# Reading a two-helix minibinder against a HutD/Ves family protein

The target is a HutD/Ves family protein from an unclassified *Mameliella*. The binder is a 64-residue minibinder. Structures and outcomes here are all computed: they are a model's expectations, and nobody has measured binding.

Target sequence: MNHACRFIGPEDWTDMAWRNGGGTTSDICAEMRDGTLFWRLSTAIVDRDGPYSVFPGLTRISTVIEGRGTRIAKAGTDDWHEIAPLVPTSIDGTRPIEGRLVNGPVRYLNLFFDPVRLAGRVSVIRLNGSVRSENAPSAIFCVVGRCAIATSPRFSINAKTLAMDIPARTLLTGAATLLSVVLHPT

Starting design: SELEEMKKRYDLFYSLSTDVRKIFRKIKERLKKMGSEDSEKLIKEARKIYKEIIRLLWRFILSH

A model of the two together, with the target as the first chain:
């Protein structure tokens, strides 16, 4: 049922090493619909320069949540773009991408979704006190700190914990850096 | 094409892995309702098995 998984902590991530040895991906959550991948949330540690995996048919929004940032370019081009820490960046997941570290390893939070069926966005919330969540149902990922979520029943999340299926305009209280993820039909 | 085959493999992997994850979640919830000290130990063991199954699915479907 939809309420069986309200939050997912790092102890339940599934780790998969990249084929090229350039990093490790951990799956956090995914949803299938009509036999195909609808959306997926993952985290990845990238500890050296190199190519990123291609995910055919999916749009990717990547956010550096640990480390000093990266630069990316479509493979075979010289059009490098910076991904600064905590700046969500939309990337066409169907194209090969080269990545370079600005200064040391990074951790990404990655949202993948089927752009034919979904629109998605990722926003940063710098919580110090109380705010209301999005005007749509959302997921909240805690980057650092602690956040109380005023659902019924109420619960709190801390670093590296995802809270799912948060109703529109839910009160969030605490001191934390959060990523808000919204997906809606196109 | 090569991209279409790759997409089919990813779709197969996530179809199976999300079903396995749903089963593990149900096991966790039932064990938490029991409320004993043994519940946490059993959840830890079930988690190990769950992760092993996911790693096997990854190797079988995507490591070729």
């Amino acid at each position: 049922m939809n309420h069986a998984c309200r939050f997912i902590g790092p102890e339940d991530w599934t780790d998969m090493a990249w084929r090229n040895g350039g990093g490790t991906t951990s799956d956090i959550c995914a949803e299938m619909r009509d036999g195909t991948l609808f959306w997926r949330l993952s985290t990845a540690i990238v500890d050296r320069d190199g190519p990123y995996s291609v995910f055919p048919g999916l749009t990717r929004i990547s956010t550096v949540i640990e480390g000093r940032g990266t630069r990316i370019a479509k493979a075979g081009t010289d059009d490098w773009h910076e991904i600064a820490p905590l700046v969500p960046t939309s990337i066409d997941g169907t194209r090969p991408i080269e990545g370079r570290l600005v200064n040391g390893p990074v951790r990404y939070l990655n949202l993948f979704f089927d752009p034919v069926r979904l629109a998605g966005r990722v926003s940063v919330i710098r919580l110090n006190g109380s705010v209301r969540s999005e005007n749509a149902p959302s997921a909240i990922f805690c980057v650092v700190g602690r956040c109380a979520i005023a659902t019924s029943p109420r619960f709190s999340i801390n670093a590296k914990t995802l809270a799912m299926d948060i109703p529109a305009r839910t009160l969030l209280t605490g001191a934390a850096t959060l990523l808000s993820v919204v997906l809606h039909p196109t | 094409s090569e991209l279409e085959e790759m997409k089919k493999r990813y779709d197969l992997f996530y179809s199976l892995s999300t079903d396995v994850r749903k089963i593990f979640r149900k096991i966790k919830e039932r064990l938490k309702k029991m409320g004993s000290e043994d519940s946490e130990k059993l959840i830890k063991e079930a988690r190990k098995i769950y992760k092993e199954i996911i790693r096997l699915l990854w190797r079988f479907i995507l490591s070729h």

Two binder helices lie across the target. Along helix 1, M6, K7 and Y10 sit against target P56, and Y10 also meets F55. D11 hydrogen-bonds to the backbone of target L37, while Y14 reaches target D27 and R40. Further along, R21 bonds to the backbone of I28, and K28 forms a salt bridge with D12. On helix 2, R47 and K51 face target E11 and D12, Y50 and I54 cover T14, and W58 covers M16. In the tail, the backbones of S63 and H64 hydrogen-bond to target R19.

## Round 1: K51W + I54S

Both changes are on helix 2. K51 hydrogen-bonds to the backbones of target E11 and W13 and lies against D12; I54 rests on T14. Together the changes are predicted to be strongly deleterious, so the start remains the current lead. W51 keeps only the bond to W13's backbone, and S54 hardly reaches T14. A likely reason is that tryptophan brings no positive charge to the acidic E11/D12 patch, while serine is small and polar where isoleucine was greasy.

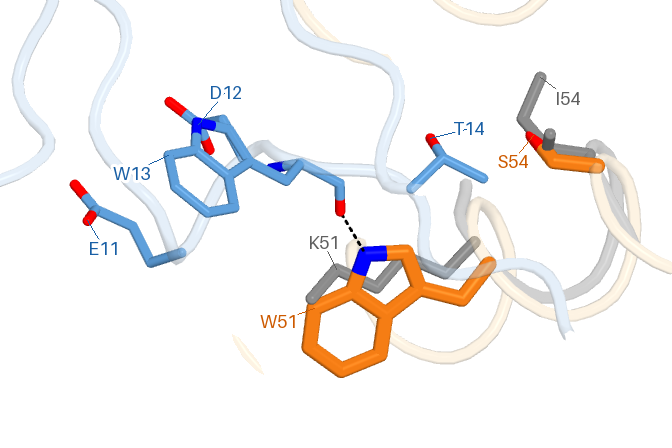
K51W and I54S near target E11, D12, W13 and T14, with the old side chains gray, the new ones orange and the target blue. Dashes in these pictures mark polar contacts in a single prediction; some don't hold up in repeat predictions, and the text doesn't count them.

## Round 2: M6L + S63G

M6 opens helix 1 against target P56. S63, in the tail, bonds to R19 through its backbone. This pair is superior by the score, a plain predicted gain, and becomes the current lead. L6 now touches V54 as well as P56, and G63 keeps the backbone bond, which needs no side chain. Leucine probably suits this nonpolar spot, though the two changes were not separated.

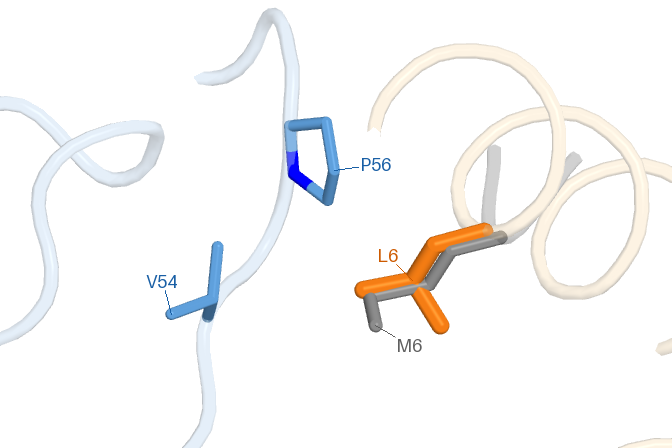
M6L beside target V54 and P56.

## Round 3: D11Q + S15L + I54Q

D11 touches target T36 and bonds to the backbone of L37. S15, one turn on, only grazes M32, and I54 covers T14. The predicted effect is strongly negative, and the current lead stays. Q11 still meets T36 but loses the bond to L37, perhaps because glutamine is longer than aspartate. L15 gains contact with M32 and Q54 still lies on T14, so new contact alone does not rescue the trio.

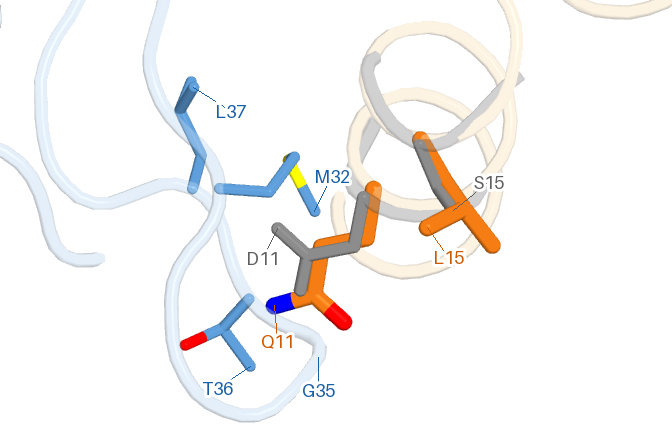
D11Q and S15L near target M32, G35, T36 and L37.

## Round 4: R25F + M34I + R55E

R25, on helix 1, sits close to target R6, which carries the same charge. M34 has no lasting contact with the target, and R55 only brushes D15. The trio is predicted to bind more tightly, by a plain margin, and is carried forward. F25 settles against A4, C5, I8 and D12, while I34 and E55 touch nothing consistently. Replacing a repelled charge with a broad nonpolar ring is the likeliest source of the gain, but no variant isolates it.

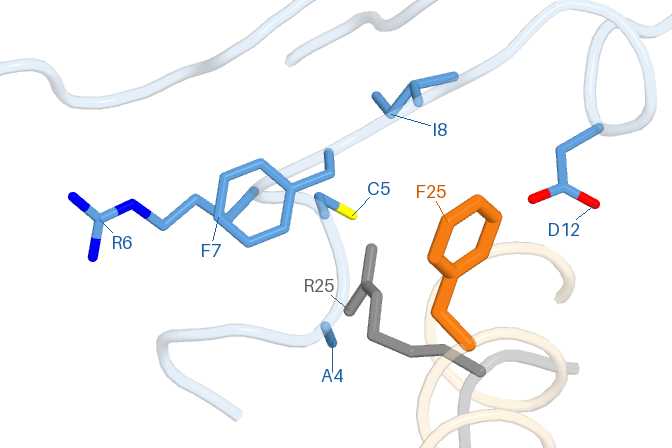
R25F among target A4, C5, R6, F7, I8 and D12.

## Round 5: Y14M + R21I + K51V + H64V

Y14 is a busy residue: it bonds to target D27 and R40 and lies against A30 and L37. R21 bonds to the backbone of I28, K51 to those of E11 and W13, and H64 rests on R19. The set carries a large predicted loss, leaving the current lead in place. The model gives no trustworthy placement for this variant, so there are no new contacts to read. One plausible inference is that nonpolar side chains cannot replace the hydrogen bonds given up here.

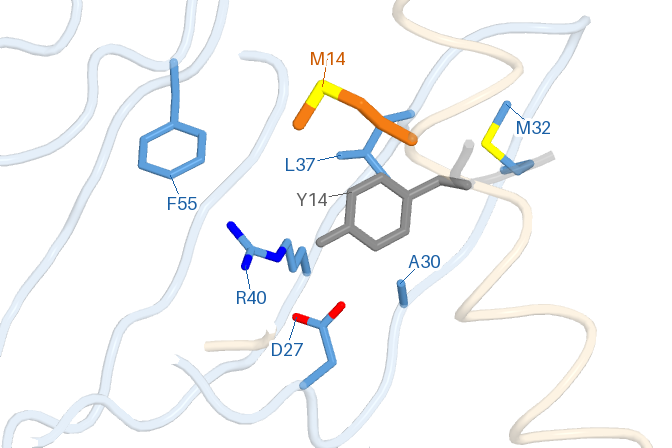
Y14M, laid onto the earlier design's pose, near target D27, A30, M32, L37, R40 and F55.

## Round 6: L6Y + F24V + F25S

L6 rests on target P56, F24 on D12, and F25 on A4, C5, I8 and D12. By the score this version is far inferior, and the current lead is kept. Y6 still meets P56, but V24 and S25 lose their hold on the target. Both are smaller than phenylalanine, which probably leaves this surface uncovered.

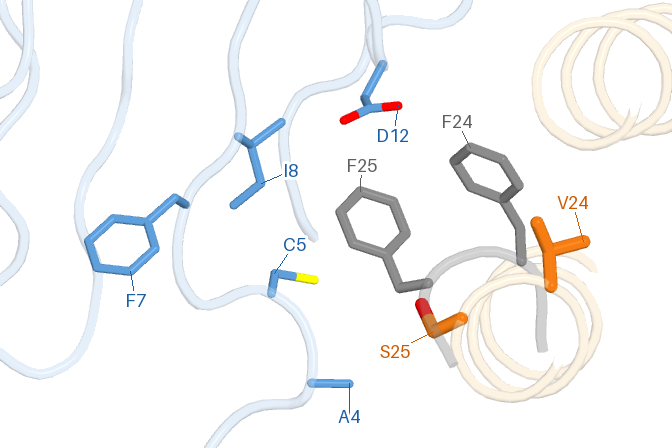
F25S and F24V near target A4, C5, F7, I8 and D12.

## Round 7: Y10I + Y50M + W58Y + H64N

Y10 touches target F55 and P56, Y50 lies on T14, W58 on M16, and H64 on R19. The combination is predicted to be beneficial, a plain step up, and it becomes the current lead. I10 keeps F55 but not P56, M50 and N64 make only light contact, and Y58 still covers M16. R21 now also bonds to the backbone of D12. These contacts, some of them thinner, do not clearly explain the gain.

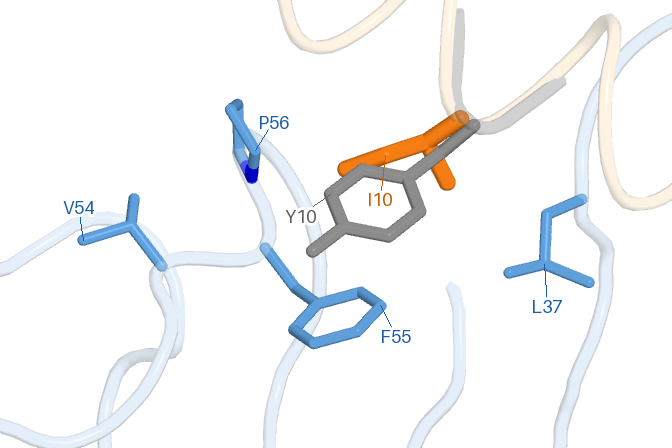
Y10I near target L37, V54, F55 and P56.

## Round 8: D11N + S15G

D11 again offers its contact with T36 and its bond to the backbone of L37; S15 skims M32. The pair is predicted to be neutral, so the current lead is unchanged. N11 preserves both of D11's contacts, and G15 skims M32 just as serine did. Asparagine is close to aspartate in size but uncharged, which suggests the negative charge matters little here.

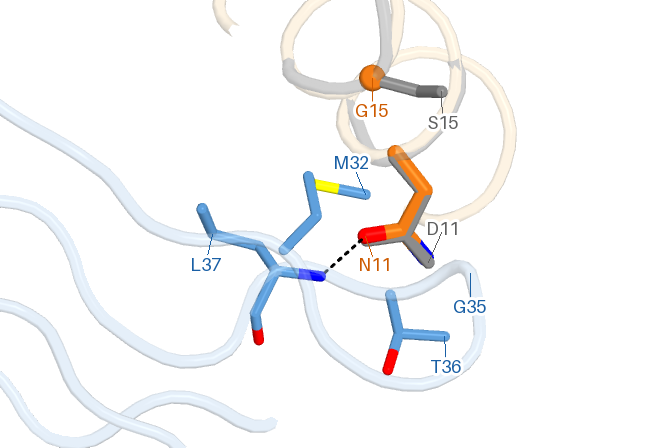
D11N and S15G near target M32, G35, T36 and L37.

## Round 9: S15L + K28H + Y58F

S15 grazes M32, K28 holds a salt bridge with target D12, and Y58 covers M16. This trio is predicted to bind more weakly, a plain loss, and is set aside. L15 gains M32 and F58 stays on M16, but H28 has no lasting partner. Histidine is shorter than lysine and often uncharged, so the missing salt bridge is a reasonable suspect, not a proven one.

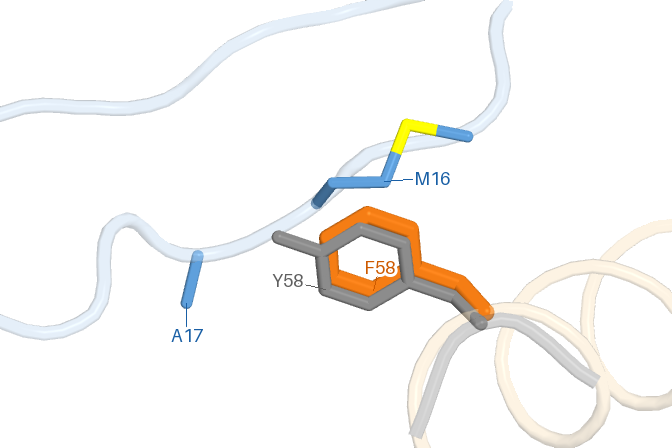
Y58F beside target M16 and A17.

## Round 10: F25Y + R47I + L62K

In the current lead F25 lies against D12. R47, on helix 2, bonds to the backbone of E11 and forms a salt bridge with D12; L62 lightly meets R19. The score puts this version far behind, and the lead holds. No reliable pose emerges, so the new contacts are unknown. Isoleucine cannot form R47's salt bridge, and K62 would put a positive charge near R19.

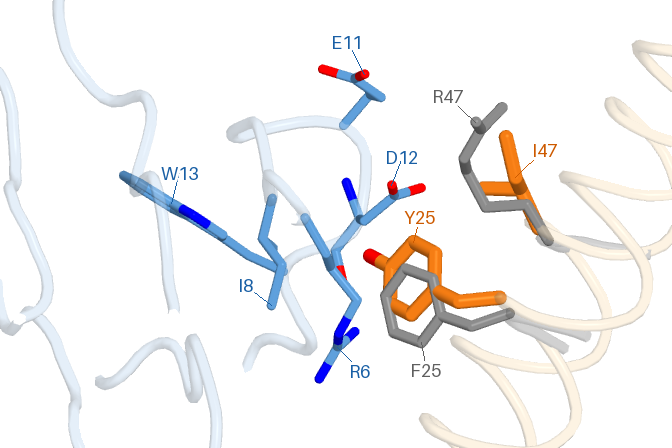
F25Y and R47I, laid onto the earlier design's pose, near target R6, I8, E11, D12 and W13.

## Round 11: F24Y + R47L + I54A + Y58F

F24 touches D12, R47 grips E11 and D12, I54 covers T14, and Y58 covers M16. A large predicted loss follows, and nothing is carried forward. Again the model cannot place the variant dependably. Leucine, like isoleucine, lacks the charge to pair with D12, though three other changes share the blame.

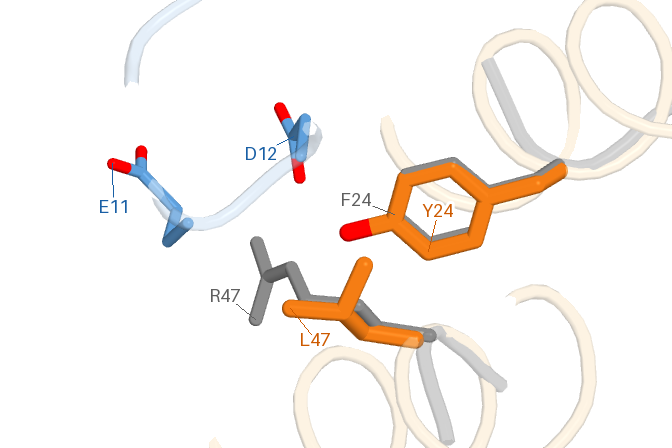
R47L and F24Y, laid onto the earlier design's pose, near target E11 and D12.

## Round 12: L6Q + Y14K + S15D

L6 nestles against V54 and P56, Y14 holds D27 and R40 while covering A30 and L37, and S15 skims M32. The predicted effect is strongly negative; the current lead survives. The binder shifts, Q6 loses the target, and K14 only grazes R40 and F55, though D15 does meet M32. Lysine has no aromatic ring and shares R40's positive charge, a probable mismatch.

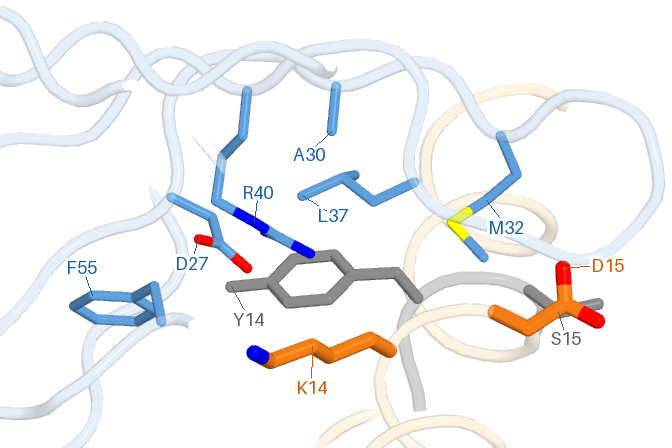
Y14K and S15D near target D27, A30, M32, L37, R40 and F55.

## Round 13: R21K + F24Y

R21 bonds to the backbones of target D12 and I28, and F24 rests on D12. The score barely distinguishes this pair from the current lead, which stays. K21 trades the backbone bonds for one to T14, and Y24 adds a hydrogen bond to D12. Lysine keeps the positive charge, which may be why the swap is tolerated.

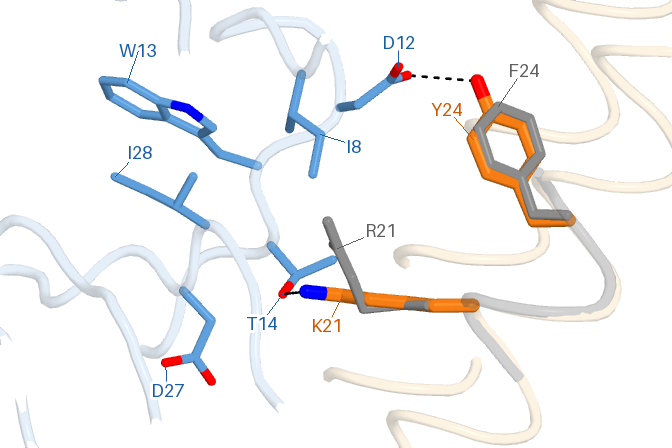
R21K and F24Y near target I8, D12, W13, T14, D27 and I28.

## Round 14: S15G + R21K + I54V

S15 skims M32, R21 bonds to the backbones of D12 and I28, and I54 covers T14. The trio is predicted to be neutral, and the lead does not change. K21 again turns to T14, V54 still covers that residue, and G15 behaves like serine. Valine is smaller than isoleucine but equally nonpolar, which seems sufficient.

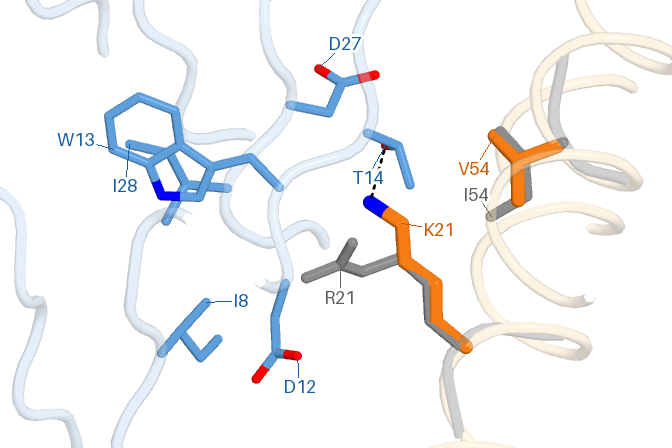
R21K and I54V near target I8, D12, W13, T14, D27 and I28.

## Round 15: D11E + R21D + K28F + Y58N

D11 bonds to the backbone of L37, R21 to those of D12 and I28, K28 pairs with D12, and Y58 covers M16. This set is predicted to be severely deleterious and is dropped. It has no dependable pose. R21D and K28F both remove positive charge near acidic D12, a likely part of the problem.

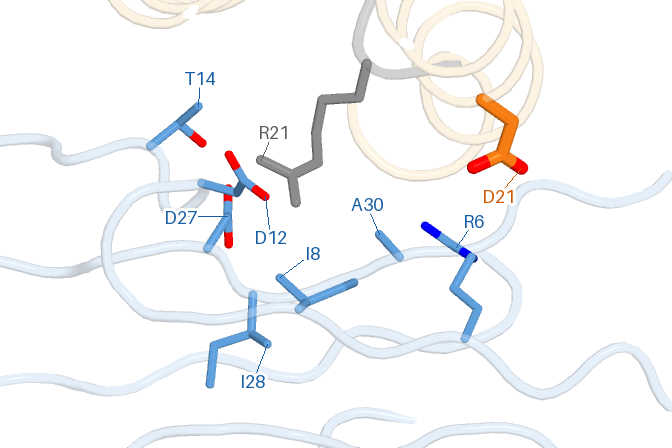
R21D, laid onto the earlier design's pose, near target R6, I8, D12, T14, D27, I28 and A30.

## Round 16: L6V + S15W + R21K + R47E

L6 meets V54 and P56, S15 skims M32, R21 bonds to the backbones of D12 and I28, and R47 holds E11 and D12. The model expects much weaker binding, so the current lead stands. V6 keeps only P56, W15 gains M32, and K21 just grazes T14. E47 now sits near D12 with the same negative charge, so repulsion is the likeliest cause.

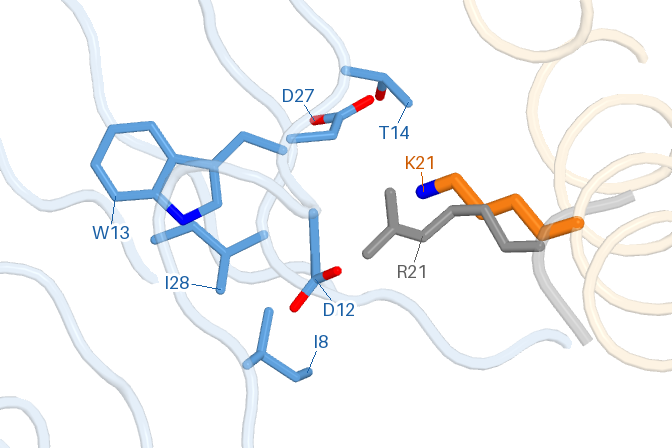
R21K near target I8, D12, W13, T14, D27 and I28.

## The final design

The overall best is the lead set in round 7. It joins M6L + S63G, R25F + M34I + R55E and Y10I + Y50M + W58Y + H64N, and is predicted to bind far more tightly than the start.

Final design: SELEELKKRIDLFYSLSTDVRKIFFKIKERLKKIGSEDSEKLIKEARKIMKEIIELLYRFILGN

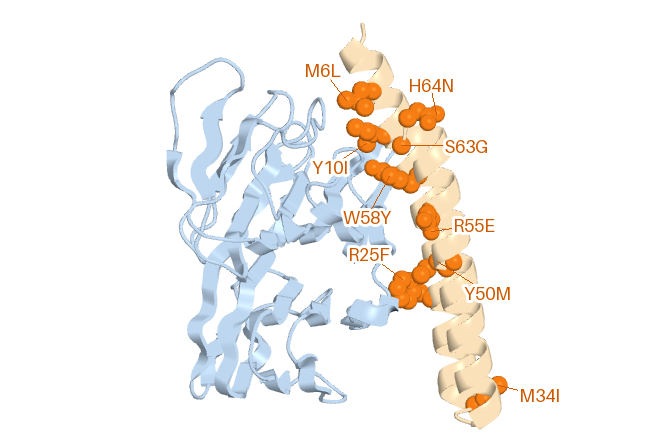
The whole final complex, with the target pale blue, the binder pale orange and the changed side chains as orange spheres.

## What this target wants from a binder

The predictions favor positive charge facing target E11 and D12. R47 looks central: isoleucine, leucine and glutamate there all came with large predicted losses, though never alone. K28 and K51 also seem worth keeping, with the same caution. At position 21, lysine can stand in for arginine, at least in the two neutral rounds.

Near T36 and L37, position 11 favors a short polar side chain: aspartate or asparagine, while the longer glutamine and glutamate appeared only in losing sets. Position 14 favors tyrosine, which combines a ring with hydrogen bonds to D27 and R40.

Nonpolar side chains suit position 6 against V54 and P56, with leucine the best supported, and position 54 over T14, where isoleucine or valine serves. Position 25 appears to favor phenylalanine over arginine beside R6. An aromatic residue at position 58 keeps M16 covered. Position 15 accepts serine or glycine; larger residues there gained contact with M32 but never came with a predicted improvement.

What to avoid, then, is negative charge near D12, positive charge near R6 or R40, and trading a hydrogen bond for mere bulk. Since most changes arrived together, these are leanings to test one at a time, not settled rules.